Designing a nanobody against a DUF956 family protein

The nanobody covered a surface made of beta strands and adjoining loops near the amino terminus of its target, a DUF956 family protein. The structures and binding effects described here, however plausible, were computed predictions and not measurements.

Target sequence: MVESLNKTVEYAIKVNSMITPNDPKPGVMALGDNGLEYRANNGVGFIQVPWANITLIRAQIMGKKHVRGFFVDLDDGRSLNFVASDAIPALRVMRDHLGSDKLVRTKTIGRTVAKWWHNKFGKKTEA

Starting nanobody: QVQLQESGGGLVQAGGSLRLSCAASGNISSISSVGWYRQAPGKEREFVAAIIKRGRLLYADSVKGRFTISRDNAKNTVYLQMNSLKPEDTAVYYCASLNSGYWGQGTQVTVSS

The predicted pose of the binder on its target:
Amino acid sequence: MVESLNKTVEYAIKVNSMITPNDPKPGVMALGDNGLEYRANNGVGFIQVPWANITLIRAQIMGKKHVRGFFVDLDDGRSLNFVASDAIPALRVMRDHLGSDKLVRTKTIGRTVAKWWHNKFGKKTEA
Amino acid sequence: QVQLQESGGGLVQAGGSLRLSCAASGNISSISSVGWYRQAPGKEREFVAAIIKRGRLLYADSVKGRFTISRDNAKNTVYLQMNSLKPEDTAVYYCASLNSGYWGQGTQVTVSS
């Protein structure tokens, strides 16, 4: 039995875990007071990441303004990938815990997309 | 020790309604999230709906508009109101917190065509 990381769940979102890229694992990610917790729907697979262990959240932007998902970069060098159709509210919760300097895009993109990203997530410009 | 107990399952014709209950034997206000999952025969368990702190709601796409989750803190109970039931909603329904390994024994819902 794994103890819960969060005492309070602040937000939840349906995601696919992409640990095996050709075999997405649907589950629910809970964001809370102490970190993020992913549990696969089938009950096999459980990932707990304290906020303090996250070095960076890298949003995957597709096309002009679609967020496909995000990478969670860990202080041990690992990177976890999650795909979600409605990632923006979850990214805002992560920003509130981690700070805007730890939320970035995965690609260098034209000025229009960079401005859009700043308007959605930035309190200060990243560049 | 907090335990969650499901009830309210049964047999219903397609188009009918059922309300499931998830009762807590403890202070449910200290549990910030309660969710419903279901497992049909021969299929993987799937997420159905959840209610989190401050009344925020999450639904699987397959049940949006038909199912409603709610909480009654005075009764330490979370409800799943299931309307417009379809045969594909037939499953054992479980309640649990979103981030715990605890599952109840479940309650059977059978929707006949």

Residues are numbered sequentially along each chain, without an antibody numbering scheme. Each step made one change to the reference, the best design up to that point.

The first step was Y102→V in CDR3, the nanobody's third binding loop. Against the starting design, the variant was predicted to bind far more weakly. The tyrosine had rested against target M1, whereas the valine variant could not be placed reliably on the target. A short, branched side chain may have been unable to reach the methionine.

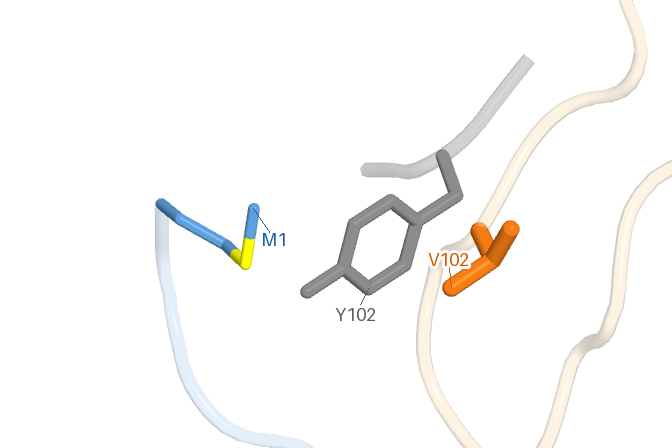
Y102→V near target M1, with the variant laid onto the earlier pose, the old side chain gray, the new one orange and the target blue. Only one of the repeated predictions is pictured each time, with dashes for its possible hydrogen bonds; the text counts only contacts that most of the models share.

With N99→T, also in CDR3, recognition of the target was expected to improve greatly. The asparagine had hydrogen-bonded to target E37. Threonine instead lay against E37 and hydrogen-bonded to target S4, while binder L98 gained contact with target V28. Threonine carries a hydroxyl and a methyl close to the backbone, which probably let it bond and pack in the same small space. This variant became the reference.

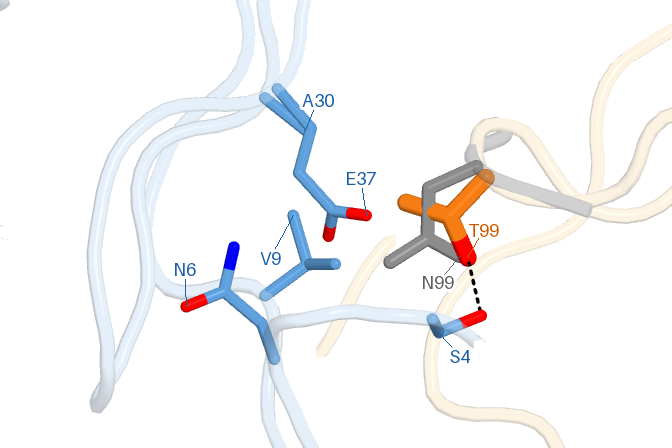
N99→T among target S4, N6, V9, A30 and E37.

The complex carrying L58→I, in CDR2, was modelled as less tight than the reference. Leucine had spanned A12, I13 and K14 along a target strand, but isoleucine only grazed A12. Binder D61 lost its salt bridge to target K14, although binder W103 gained contact with target G43. The two side chains are isomers, so the likely cause was shape, with isoleucine branching nearer the backbone.

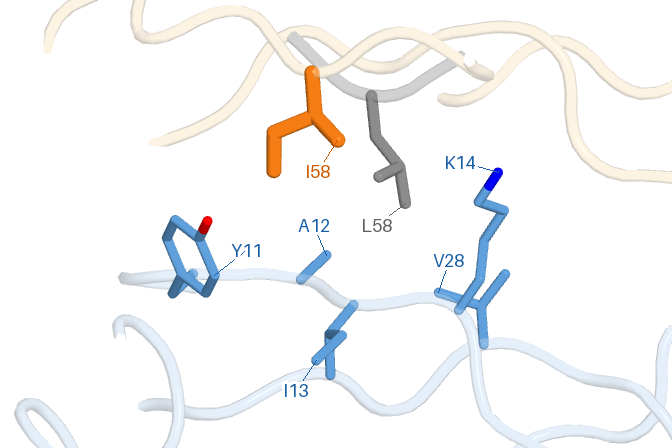
L58→I beside target Y11, A12, I13, K14 and V28.

L58→V was predicted to be strongly unfavorable for binding. Valine kept the contact with target A12 but not those with I13 and K14. Branched like isoleucine and shorter still, it apparently lacked leucine's reach along the strand.

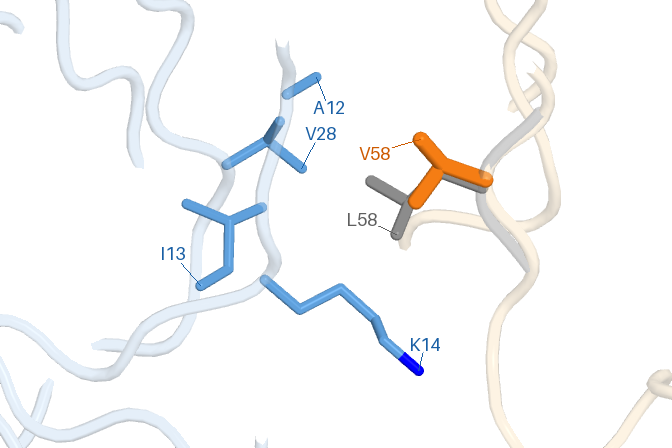
L58→V beside target A12, I13, K14 and V28.

Compared with the reference, the T99→Y variant in CDR3 was computed to bind far more weakly. Threonine had engaged target S4 and E37, while tyrosine gave no dependable binding arrangement. Its ring may have been too large for the site.

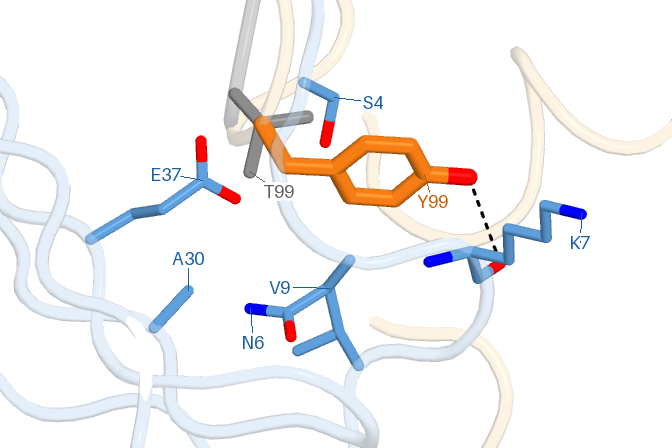
T99→Y among target S4, N6, K7, V9, A30 and E37.

With L58→W in CDR2, recognition was expected to deteriorate sharply. Leucine's fit against target A12, I13 and K14 gave way to a complex whose geometry was uncertain. Taken with isoleucine and valine, tryptophan suggested that hydrophobicity alone was insufficient here and that size and shape mattered too.

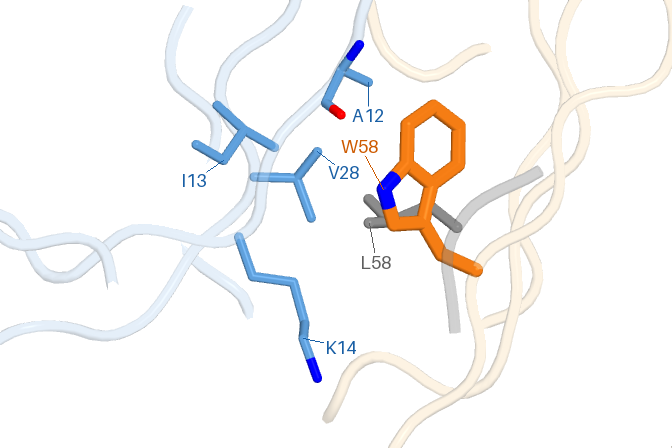
L58→W beside target A12, I13, K14 and V28.

The complex with S32→H, in CDR1, was predicted to hold less tightly than the reference. Serine had touched target T8 and hydrogen-bonded to the backbone of target V9. Histidine found no lasting contact, and binder L98 and Y102 came away from target V28 and M1, respectively. A small hydroxyl could probably approach the target backbone where an imidazole ring could not.

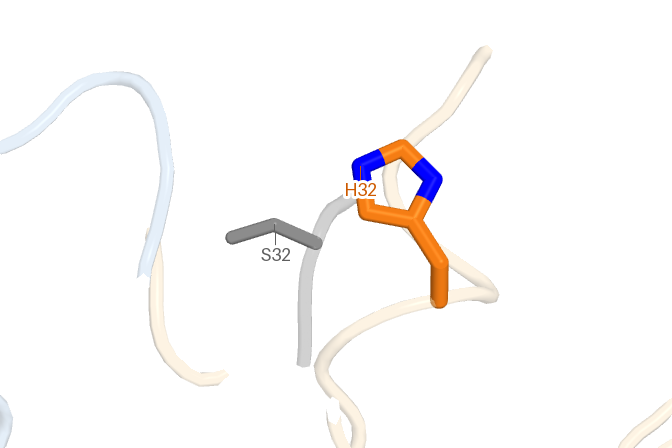
S32→H, with the old binder laid onto the new pose and no target residue close enough to be drawn.

At the adjacent CDR1 position, S33→Y was computed to be highly unfavorable for binding. Tyrosine kept serine's contact with target V9 and also reached A12, and binder L98 gained contact with target R39. However, binder T99 lost both its hydrogen bond to target S4 and its packing against E37. The ring seemed to add contact locally at the expense of more valuable interactions in CDR3.

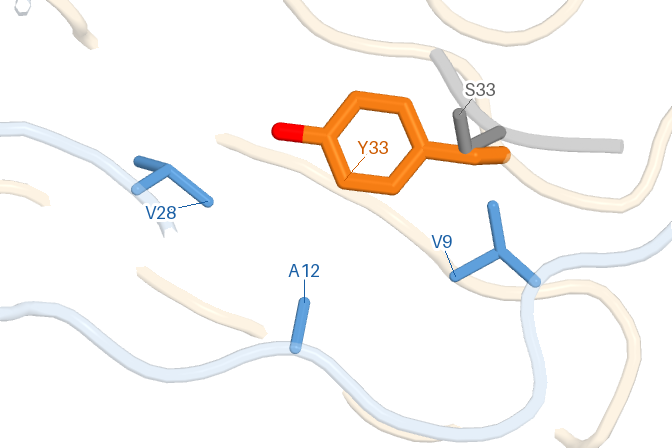
S33→Y near target V9, A12 and V28.

Set against the reference, the Y102→N variant in CDR3 was predicted to bind more weakly. Asparagine still touched target M1, as tyrosine had, so no lost contact explained the result. A small polar amide may simply have been a poorer partner for methionine than a broad aromatic face.

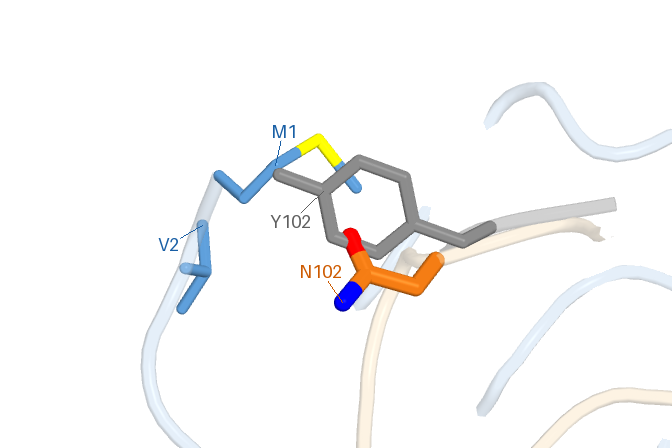
Y102→N beside target M1 and V2.

With T99→Q in CDR3, modelled recognition deteriorated greatly. Glutamine gave up threonine's contacts with target S4 and E37. It hydrogen-bonded to the backbone of target N6, lay against V9 and bonded to R39 through its own backbone, while binder Y102 lost target M1. The new contacts evidently did not compensate, suggesting that this site suited a compact polar residue better than a long one.

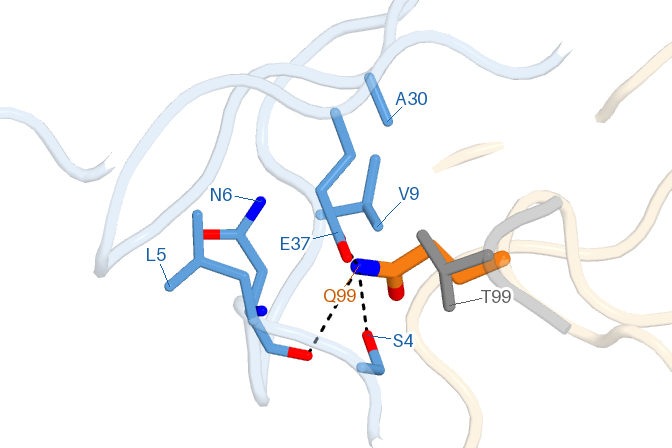
T99→Q among target S4, L5, N6, V9, A30 and E37.

The complex carrying I52→K, in CDR2, was predicted to be much less tight than the reference. Isoleucine had nestled against target V9, Y11 and A12, and the lysine variant had no trustworthy placement. Burying a charge against this largely nonpolar patch would probably have been costly.

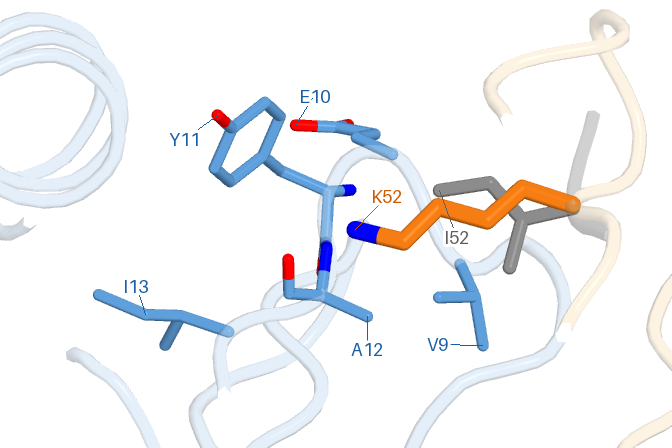
I52→K near target V9, E10, Y11, A12 and I13, with the variant laid onto the earlier pose.

L98→D, in CDR3, was very unfavorable for predicted binding. Leucine had made a hydrophobic contact with target V28, but with aspartate no convincing complex emerged. A carboxylate pays heavily for shedding water, and a valine neighbor presumably offered nothing in return.

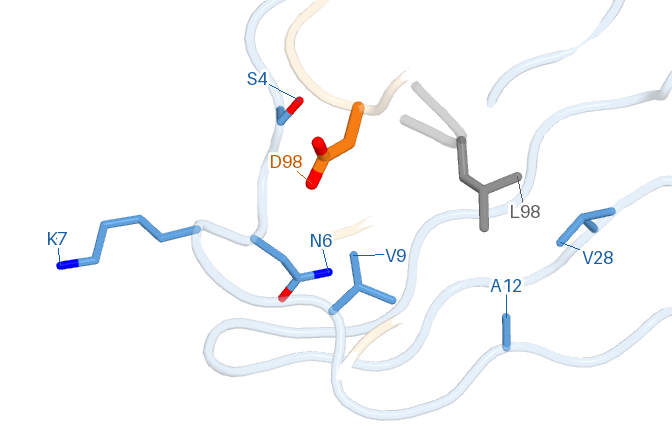
L98→D near target S4, N6, K7, V9, A12 and V28, with the variant laid onto the earlier pose.

Relative to the reference, the R56→Q variant in CDR2 was predicted to bind more tightly. Glutamine preserved arginine's packing against target Y11 and added a hydrogen bond to the backbone of target A12, although binder I52 lost touch with Y11. An amide can both donate and accept hydrogen bonds, which probably suited it to the exposed backbone of a strand. The change joined N99→T in the reference.

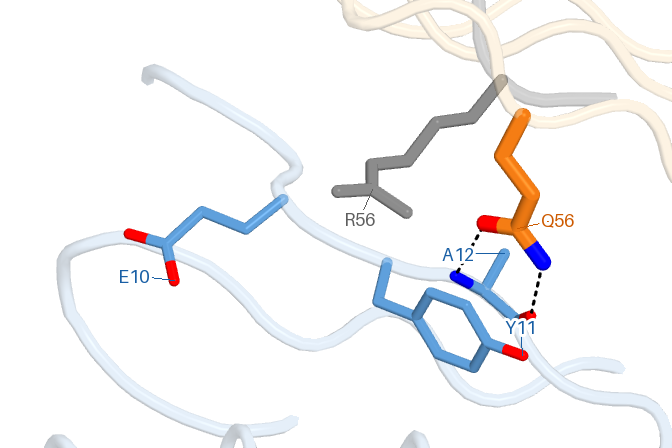
R56→Q beside target E10, Y11 and A12.

When Y102→V was made in CDR3 of this new reference, recognition was again expected to deteriorate sharply. Valine lost target M1 and found no stable partner. The effect spread, as binder S32 lost its hydrogen bond and packing with target V9, and binder E44 left target N42. The tyrosine may therefore have helped to set the position of the whole nanobody.

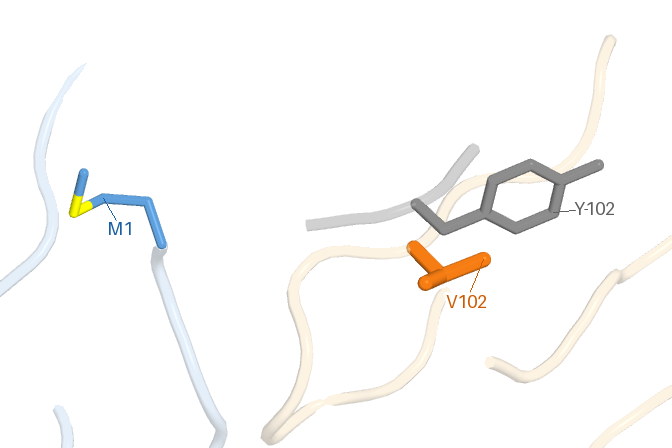
Y102→V near target M1.

The complex with G101→P, in CDR3, was computed to be tighter than the reference. Glycine had only brushed target M1 and R39, whereas proline settled against target V2 and F46. Binder S97 and Y102 gained hydrogen bonds from their backbones to target R39, and Y102 also bonded to the backbone of target V2. Proline probably both supplied nonpolar surface and stiffened the loop in a useful shape. It was carried forward.

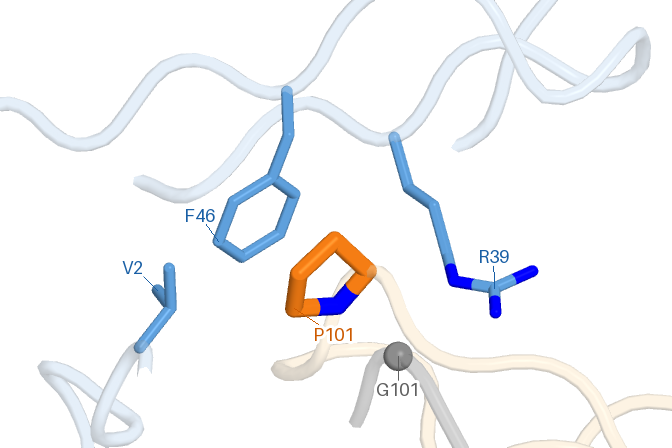
G101→P among target V2, R39 and F46.

I52→W, in CDR2, was predicted to be strongly unfavorable for binding. Tryptophan retained isoleucine's contacts with target V9 and A12 and extended to V28 and A30. Yet binder S32 lost its packing against target T8 and V9, along with its hydrogen bond to the V9 backbone. The bulky ring appeared to gain its contacts by displacing CDR1.

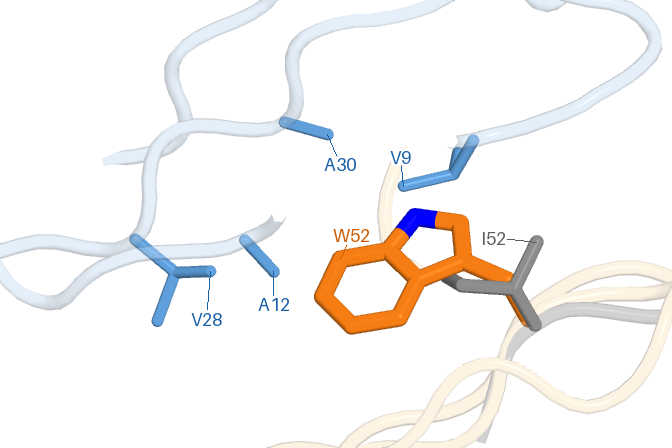
I52→W near target V9, A12, V28 and A30, with the old binder laid onto the new pose.

The S97→E variant in CDR3 and the reference were predicted to bind about equally well. Serine and glutamate each hydrogen-bonded to target R39 through the binder's backbone, which likely explained why the side chain mattered little. The reference kept its serine.

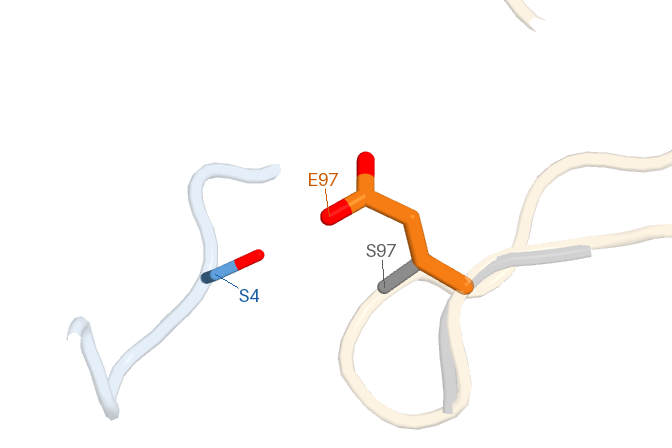
S97→E near target S4.

The best design overall combined N99→T, R56→Q and G101→P. It was predicted to bind far better than the starting nanobody, and its interface was modelled with confidence.

Final nanobody: QVQLQESGGGLVQAGGSLRLSCAASGNISSISSVGWYRQAPGKEREFVAAIIKRGQLLYADSVKGRFTISRDNAKNTVYLQMNSLKPEDTAVYYCASLTSPYWGQGTQVTVSS

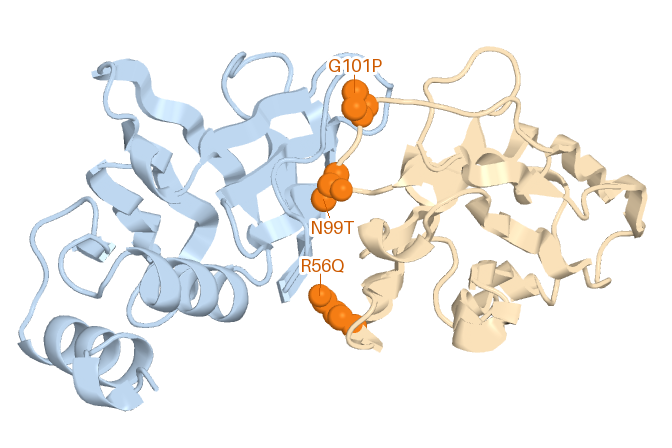
The whole final complex, with the target pale blue, the binder pale orange and the side chains changed by R56→Q, N99→T and G101→P as orange spheres.

Along target residues T8 to K14, the predictions favored closely fitted side chains from CDR1 and CDR2. These were small serines at binder positions 32 and 33, a medium-sized nonpolar isoleucine at 52, a glutamine able to bond to the target backbone at 56, and leucine at 58. In CDR3 they favored nonpolar L98 against target V28, compact, hydroxyl-bearing T99 between target S4 and E37, rigid P101 against target V2 and F46, and aromatic Y102 against target M1. The loop's backbone held target R39, and binder position 97 tolerated either serine or glutamate.

The predictions argued against a charge at binder positions 52 and 98, bulky rings at 32, 33, 52, 58 and 99, a long side chain at 99, branching near the backbone at 58, and smaller residues at 102. Added contacts were favored when they left the anchoring interactions of binder S32 and T99 in place.